Side-chain requirements for a nanobody against a YolD-like family protein

An asparagine, a polar residue set in a largely hydrophobic stretch of helix, was the most distinctive feature of the site studied on a YolD-like family protein. A series of nanobody (VHH) variants was compared at this site. Every structure and binding outcome described here came from computational prediction, and none was measured.

The target sequence was: MPQQYVDIKRQIETQDYFYMPALSDEQIIEINVKLHHYSCMPSSCTIIYHNDHQLHEIDCVIEKIDEFNQEVQVRTCYNHEKLLLNFKFIVEIL

The starting nanobody was: AVQLQASGGGFVQPGGSLRLSCAASGFTFSSFGMGWFRQAPGKEREFVSYISSSGDYTYYEDSVKGRFTISRDNSKNTVYLQMNSLRAEDTATYYCAAILFPFNDPKSQPYLYWGQGTQVTVSS

Structure prediction before any mutation:
Amino acid sequence: MPQQYVDIKRQIETQDYFYMPALSDEQIIEINVKLHHYSCMPSSCTIIYHNDHQLHEIDCVIEKIDEFNQEVQVRTCYNHEKLLLNFKFIVEIL
Amino acid sequence: AVQLQASGGGFVQPGGSLRLSCAASGFTFSSFGMGWFRQAPGKEREFVSYISSSGDYTYYEDSVKGRFTISRDNSKNTVYLQMNSLRAEDTATYYCAAILFPFNDPKSQPYLYWGQGTQVTVSS
């Protein structure tokens, strides 16, 4: 009975709601540069992240980049929760 | 200005060895992974090897595994490619390139900075 139609509406409105977007080389470079920037300059950013056929906006601070596991450790701005985000599902950093 | 200066190429007989060096300036070398690529005349550029920023992880194209060794010295801002058991098909211009961190396979990722290359010629 939990409520989530706001998430469904956002998913429908933002793009082709069931698929990870294909990223251009320029988009991949931009994500790479921004991940590095925000890991060195600890300020908040917004990560657009694809999970379970949905796009999520995550307001967070980047704490650690793990090249071996291909993951970014972030801390959410709202409740300071730690999340591990896999590189391959990052769509954009605002 | 960013520069990647590759050197150490030359003429060598089959079965011989060469060591390539690539000196970096204008960016924080220790934050970047480094790759070696090569291009023979009339052919597309191909991946040779990659080393992570810490030096802990290396990757090699299948045709060079066991013959080539990539290494780096972050105190000298330099990446190296030791090439042993050289063959005629290794003849190419060798380029070094820099990337912050690859997403998956380092051979298919876009590299941010590129060197001008050094010529390796293997002939009898």

Residues were numbered sequentially along each chain, without an antibody numbering scheme. The asparagine, Asn32, shared the helical part of the target site with Asp25, Ile28, Ile29, Ile31, Val33, Leu35, His36 and Phe87. Strands supplied Ile65 and Gln70, and a loop supplied Glu67 and Phe68. From the nanobody's CDR2, Tyr50 hydrogen-bonded to target Glu67 and Tyr57 rested against target Phe68. The rest of the interface came from CDR3, where all the mutations lay. Each trial applied a mutation to the best design so far, termed the incumbent, and was judged against it.

The first trial, F101P, reduced predicted binding. Binder Phe101 had lain against target Asn32, Leu35, Ile65, Glu67 and Phe87 while its backbone hydrogen-bonded to Asn32, but the proline variant could not be placed reliably on the target. Proline lacks both the reach of an aromatic ring and a backbone NH, and it constrains the chain, so several causes were plausible. The starting design remained the incumbent.

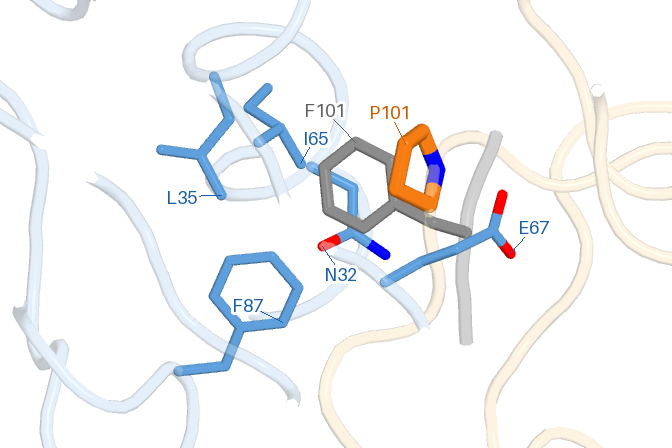
F101P beside target Asn32, Leu35, Ile65, Glu67 and Phe87, with the old side chain in gray, the new one in orange and target residues in blue. Only one of the repeated predictions is pictured each time, with dashes for its possible hydrogen bonds; a bond that most other predictions lack is treated as absent in the text.

In trial 2, N104G greatly improved predicted binding and was carried forward. Binder Asn104 had hydrogen-bonded to target Gln70 through its backbone, and glycine preserved that bond, while neighbouring binder Phe103 gained a contact with target Asn32. Glycine takes up little room and permits backbone angles that are costly for other residues, which may have let the loop settle more closely against the helix.

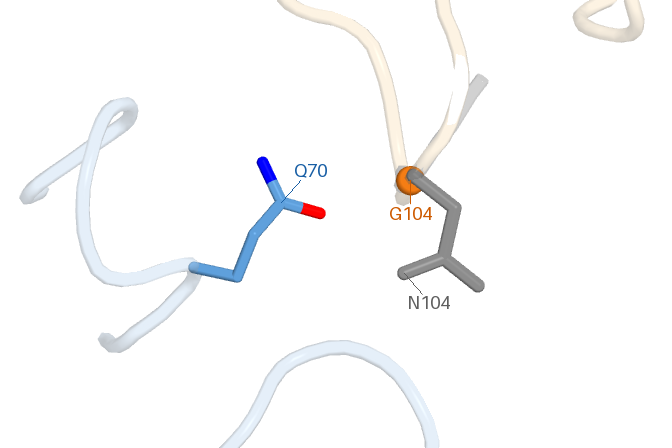
N104G with target Gln70.

The predicted effect of Q109T, in trial 3, was positive, and this variant became the incumbent. Binder Gln109 had only grazed target Ile28, and the threonine made no persistent contact with the target. Elsewhere in the loop, however, binder Ile99 came to rest against target Asn32. The benefit was probably indirect, perhaps because the shorter, beta-branched side chain influenced the shape of the loop.

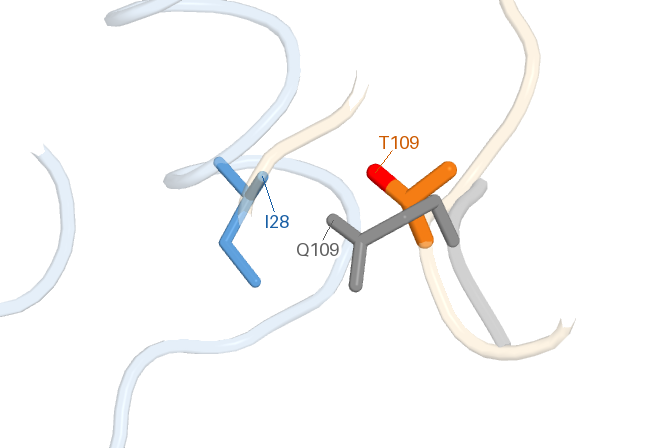
Q109T with target Ile28.

Trial 4 introduced I99P, which sharply reduced predicted binding and was discarded. Where binder Ile99 had touched target Asn32, proline left the nanobody without a dependable binding pose. Its ring may have distorted the backbone at the start of CDR3, displacing the contact residues that followed.

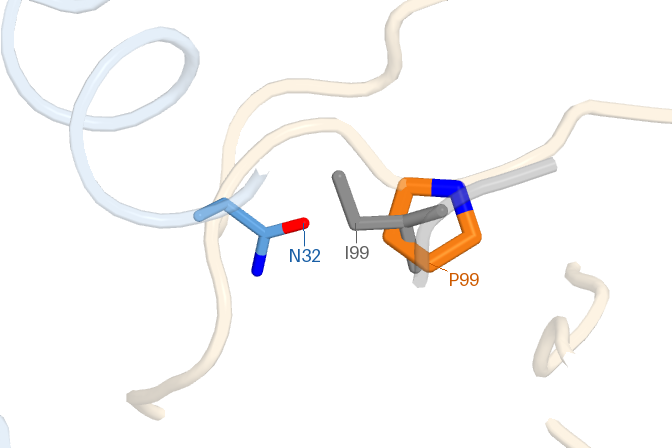
I99P laid onto the incumbent's pose, with target Asn32.

With S108T, in trial 5, predicted binding was essentially unchanged, and the incumbent kept its serine. Neither residue engaged the target steadily. The exchange preserved a hydroxyl and added only a methyl group, which this part of the loop apparently accommodated without benefit.

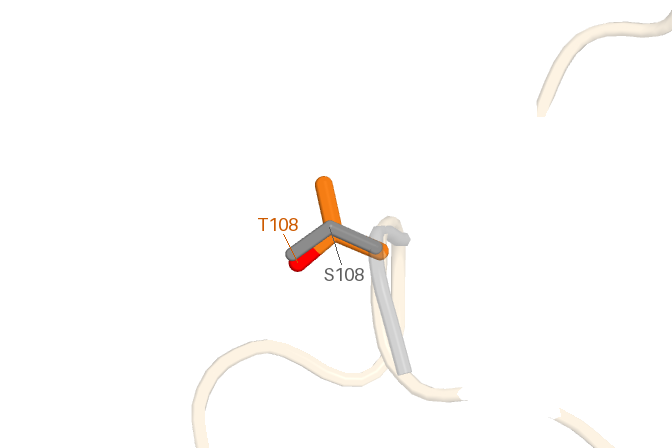
S108T, with no target residue close enough to be drawn.

D105F had a strongly negative predicted effect in trial 6 and was not retained. Binder Asp105 had made no lasting contact with the target, yet the phenylalanine variant yielded no well-defined complex. The contacts did not explain this result. One possibility was that the small, charged aspartate supported the loop's conformation in a way that a bulky ring could not.

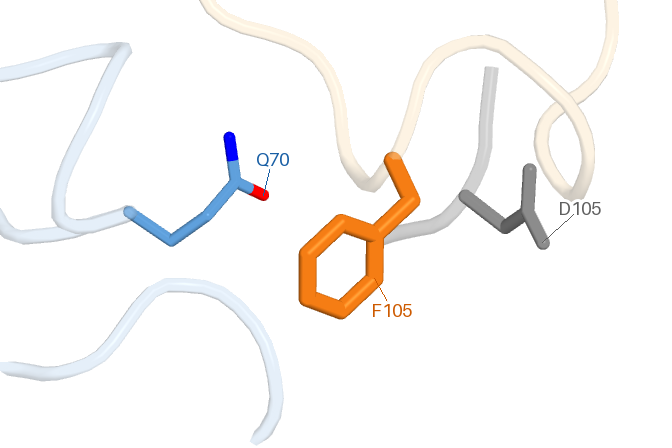
D105F with target Gln70.

In trial 7, predicted binding was greatly reduced by F103N, and the incumbent stood. Binder Phe103 had covered a hydrophobic patch formed by target Ile28, Ile31, Leu35 and Phe87, and had also touched Asn32. With asparagine, the placement of the nanobody became uncertain. A short polar amide would probably have left much of this patch uncovered and found few partners there to replace its hydrogen bonds with water.

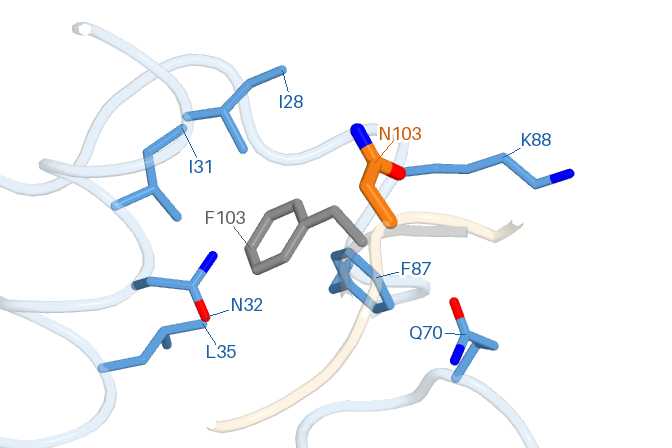
F103N among target Ile28, Ile31, Asn32, Leu35, Gln70, Phe87 and Lys88.

Trial 8 tested D105Y, and predicted binding was again severely reduced. As with phenylalanine, no reliable pose emerged, although the aspartate had no steady target contact to lose. The added hydroxyl did not make an aromatic ring acceptable, which suggested that bulk or loss of the carboxylate was responsible. Binder Asp105 was kept.

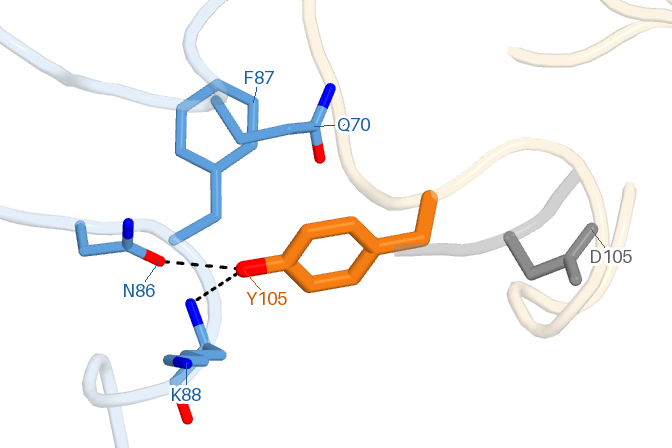
D105Y with target Gln70, Asn86, Phe87 and Lys88.

For F101S, in trial 9, the predicted effect was strongly negative, so phenylalanine stayed. The ring of binder Phe101 had spanned the target from Leu35 to Ile65 and Phe87, whereas the serine variant had no trustworthy position on it. Serine could in principle have kept the backbone hydrogen bond to target Asn32. Taken with the proline result, this pointed to the large nonpolar side chain as an important part of the interaction.

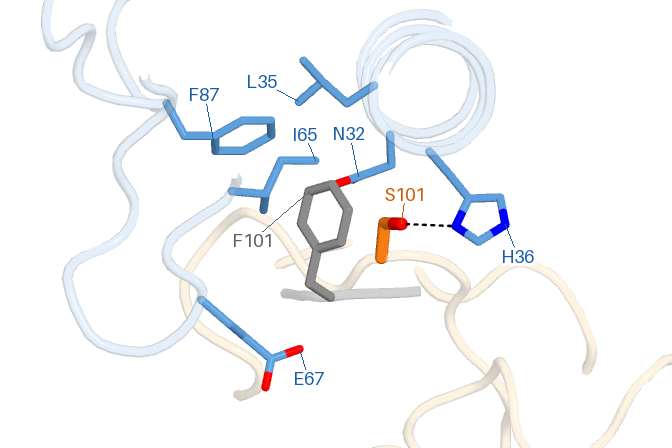
F101S among target Asn32, Leu35, His36, Ile65, Glu67 and Phe87.

Y111D, in trial 10, greatly reduced predicted binding and was set aside. Binder Tyr111 had merely brushed target Ile29, but the aspartate variant could not be positioned with confidence. So slight a contact hardly accounted for the loss. The tyrosine may have braced CDR3, or the new negative charge may have been unfavourable near target Asp25 and Glu26.

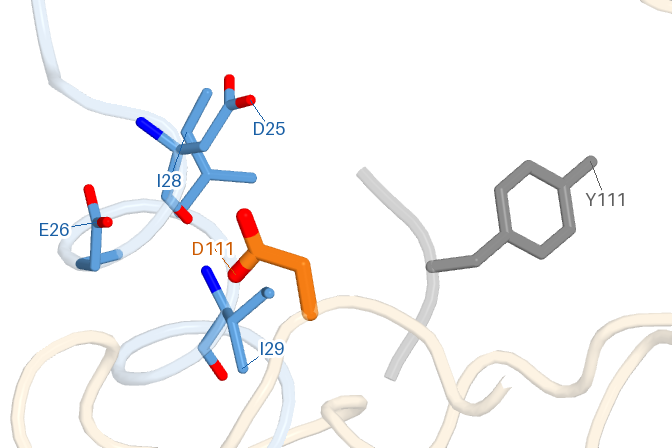
Y111D laid onto the incumbent's pose, with target Asp25, Glu26, Ile28 and Ile29.

In trial 11, G104M had a negative predicted effect, and glycine was retained. The backbone hydrogen bond to target Gln70 survived, so it could not account for the difference. Glycine had now outperformed both a polar and a nonpolar side chain at this binder position, consistent with a need for small size or backbone freedom.

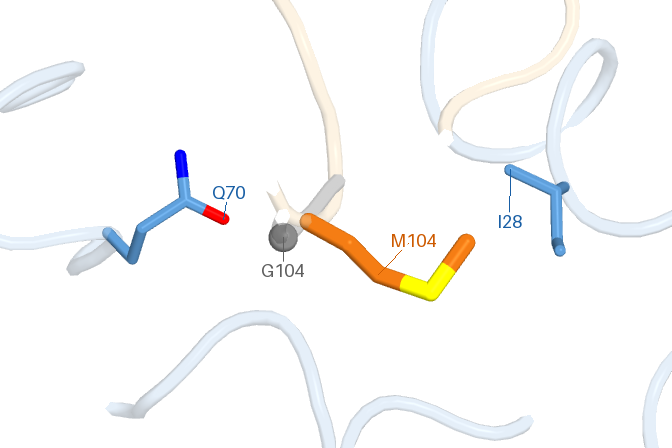
G104M with target Ile28 and Gln70.

Predicted binding was much reduced by L100V in trial 12, which left the incumbent in place. Binder Leu100 had lain across target Asn32, Val33 and His36. Valine still met Asn32 and His36 and added a backbone hydrogen bond to Asn32, but it no longer reached Val33. The extra length of leucine appeared to matter more than the new bond, although valine's branching next to the backbone may also have contributed.

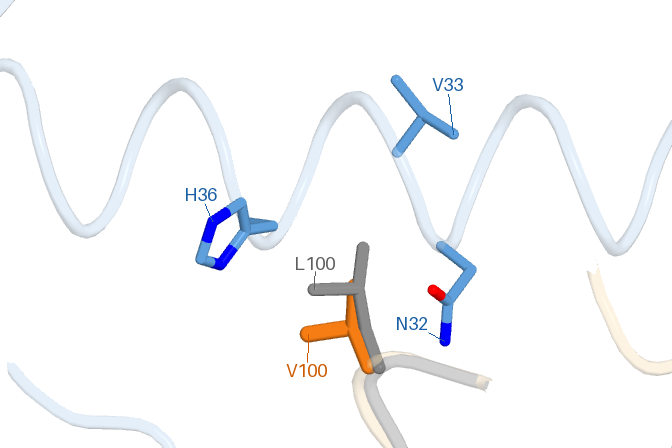
L100V with target Asn32, Val33 and His36.

Trial 13, I99S, produced a large negative predicted effect and was not carried forward. Binder Ile99 had leaned on target Asn32, and the serine variant gave no dependable complex. Because serine imposes none of proline's backbone constraints, the two results together suggested that isoleucine's hydrophobic bulk was needed, whether against the target or to support the loop.

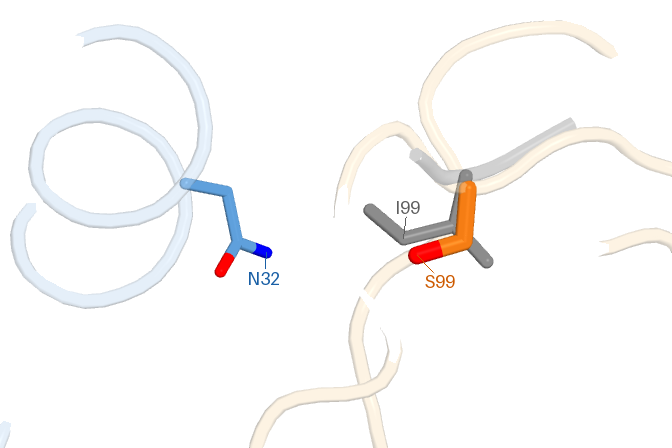
I99S with target Asn32.

In trial 14, F103M greatly improved predicted binding and entered the incumbent. Methionine touched the same target residues as phenylalanine, namely Ile28, Ile31, Asn32, Leu35 and Phe87, and binder Phe101 additionally reached target His36. Unlike asparagine, methionine preserved the hydrophobic character of the position. Its flexible chain may also have fitted the patch more closely than a rigid ring, allowing the nearby loop to adjust.

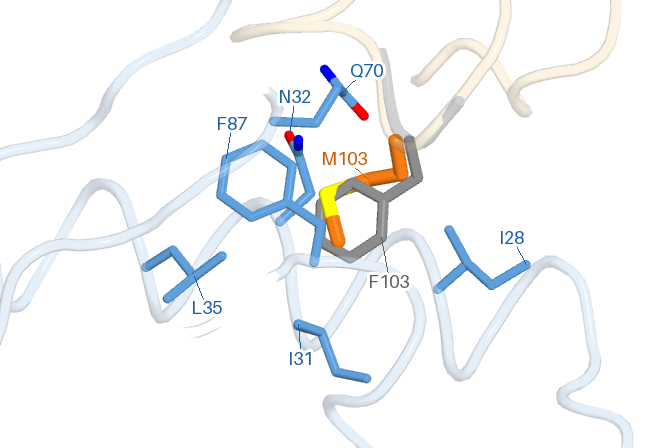
F103M among target Ile28, Ile31, Asn32, Leu35, Gln70 and Phe87.

The predicted effect of P110M, in trial 15, was strongly negative, and proline was kept. Binder Pro110 had sat against target Asp25, Ile28 and Ile29. Methionine retained Asp25 and Ile29 but lost Ile28, and binder Ile99 also lost its contact with target Asn32. That more distant change suggested that the proline helped to hold CDR3 in shape as well as fitting the helix surface.

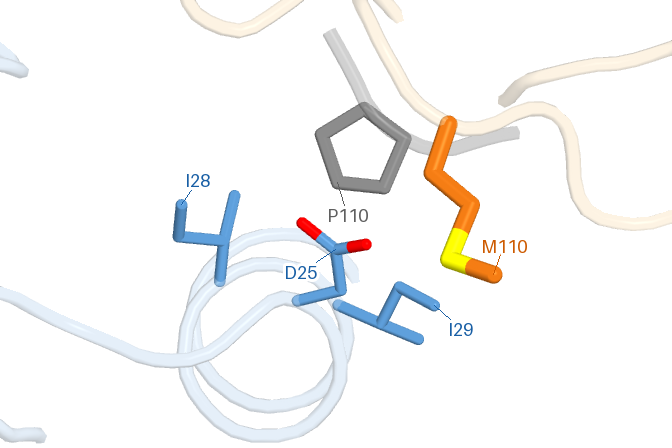
P110M with target Asp25, Ile28 and Ile29.

P110H, in trial 16, also reduced predicted binding by a wide margin and was rejected. The histidine lay against target Asp25 and hydrogen-bonded to it, but gave up proline's contacts with Ile28 and Ile29. The added polar bond evidently did not compensate. Both replacements had lost target Ile28 along with proline's backbone constraint, and either loss could have mattered.

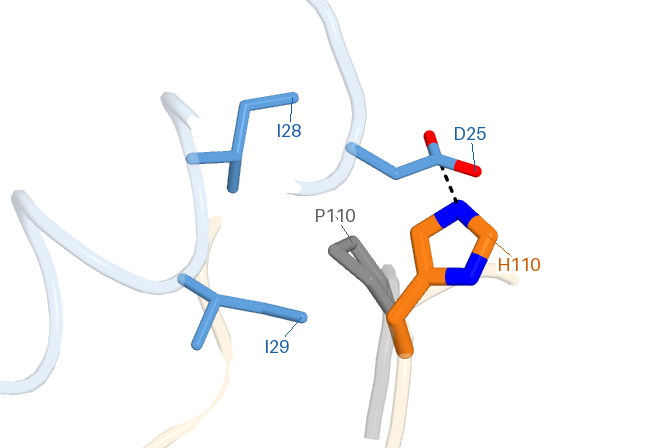
P110H with target Asp25, Ile28 and Ile29.

In trial 17, L112I left predicted binding about unchanged, so the incumbent kept leucine. Binder Leu112 had made only glancing contact with target Ile29 and Val33, whereas isoleucine rested more definitely on Ile29 alone. At this apparent edge of the interface, the two hydrophobic isomers seemed to serve equally well.

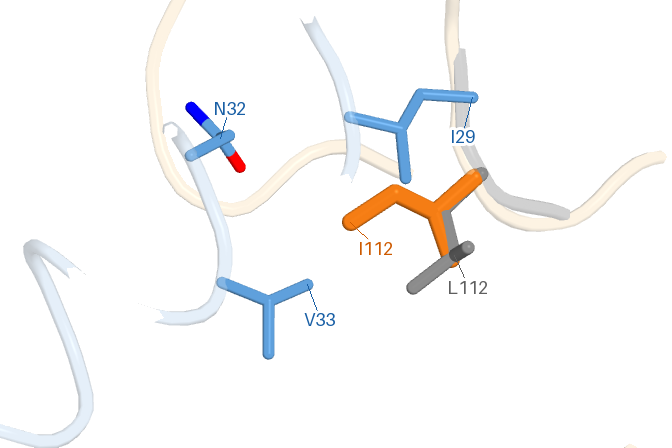
L112I with target Ile29, Asn32 and Val33.

The best design overall carried N104G, Q109T and F103M. Its predicted binding was greatly improved over that of the starting nanobody, and its interface was modelled with confidence.

Its sequence was: AVQLQASGGGFVQPGGSLRLSCAASGFTFSSFGMGWFRQAPGKEREFVSYISSSGDYTYYEDSVKGRFTISRDNSKNTVYLQMNSLRAEDTATYYCAAILFPMGDPKSTPYLYWGQGTQVTVSS

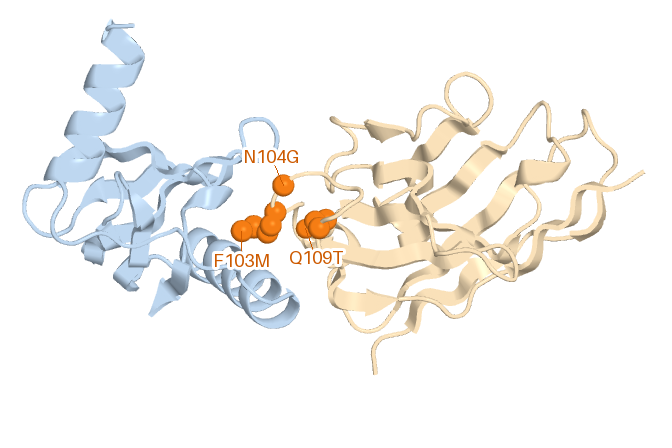
The whole final complex, with the target in pale blue, the nanobody in pale orange and the side chains that differ from the start as orange spheres.

Taken together, the predictions favoured a CDR3 that surrounded target Asn32 with well-fitted hydrophobic side chains. On the binder, this meant isoleucine at 99, a leucine at 100 long enough to reach target Val33, and phenylalanine at 101 to span target Leu35, Ile65 and Phe87. It also meant flexible methionine at 103 over target Ile28, Ile31 and Leu35, and compact proline at 110 against target Asp25, Ile28 and Ile29. Target Gln70 was held by the backbone of binder Pro102 and residue 104, where glycine was preferred. Binder Tyr50, Tyr57 and Pro102 contacted the target loop at Glu67 and Phe68, but were never varied.

Away from the main contacts, the predictions favoured Asp105, Thr109 and Tyr111 in the binder and tolerated conservative exchanges at 108 and 112. They disfavoured shortening the central hydrophobic residues or making them polar, placing proline at 99 or 101, replacing it at 110, and introducing an aromatic ring at 105 or aspartate at 111. Where a mutation traded hydrophobic contact with the target helix for a new hydrogen bond, the predictions favoured keeping the hydrophobic contact.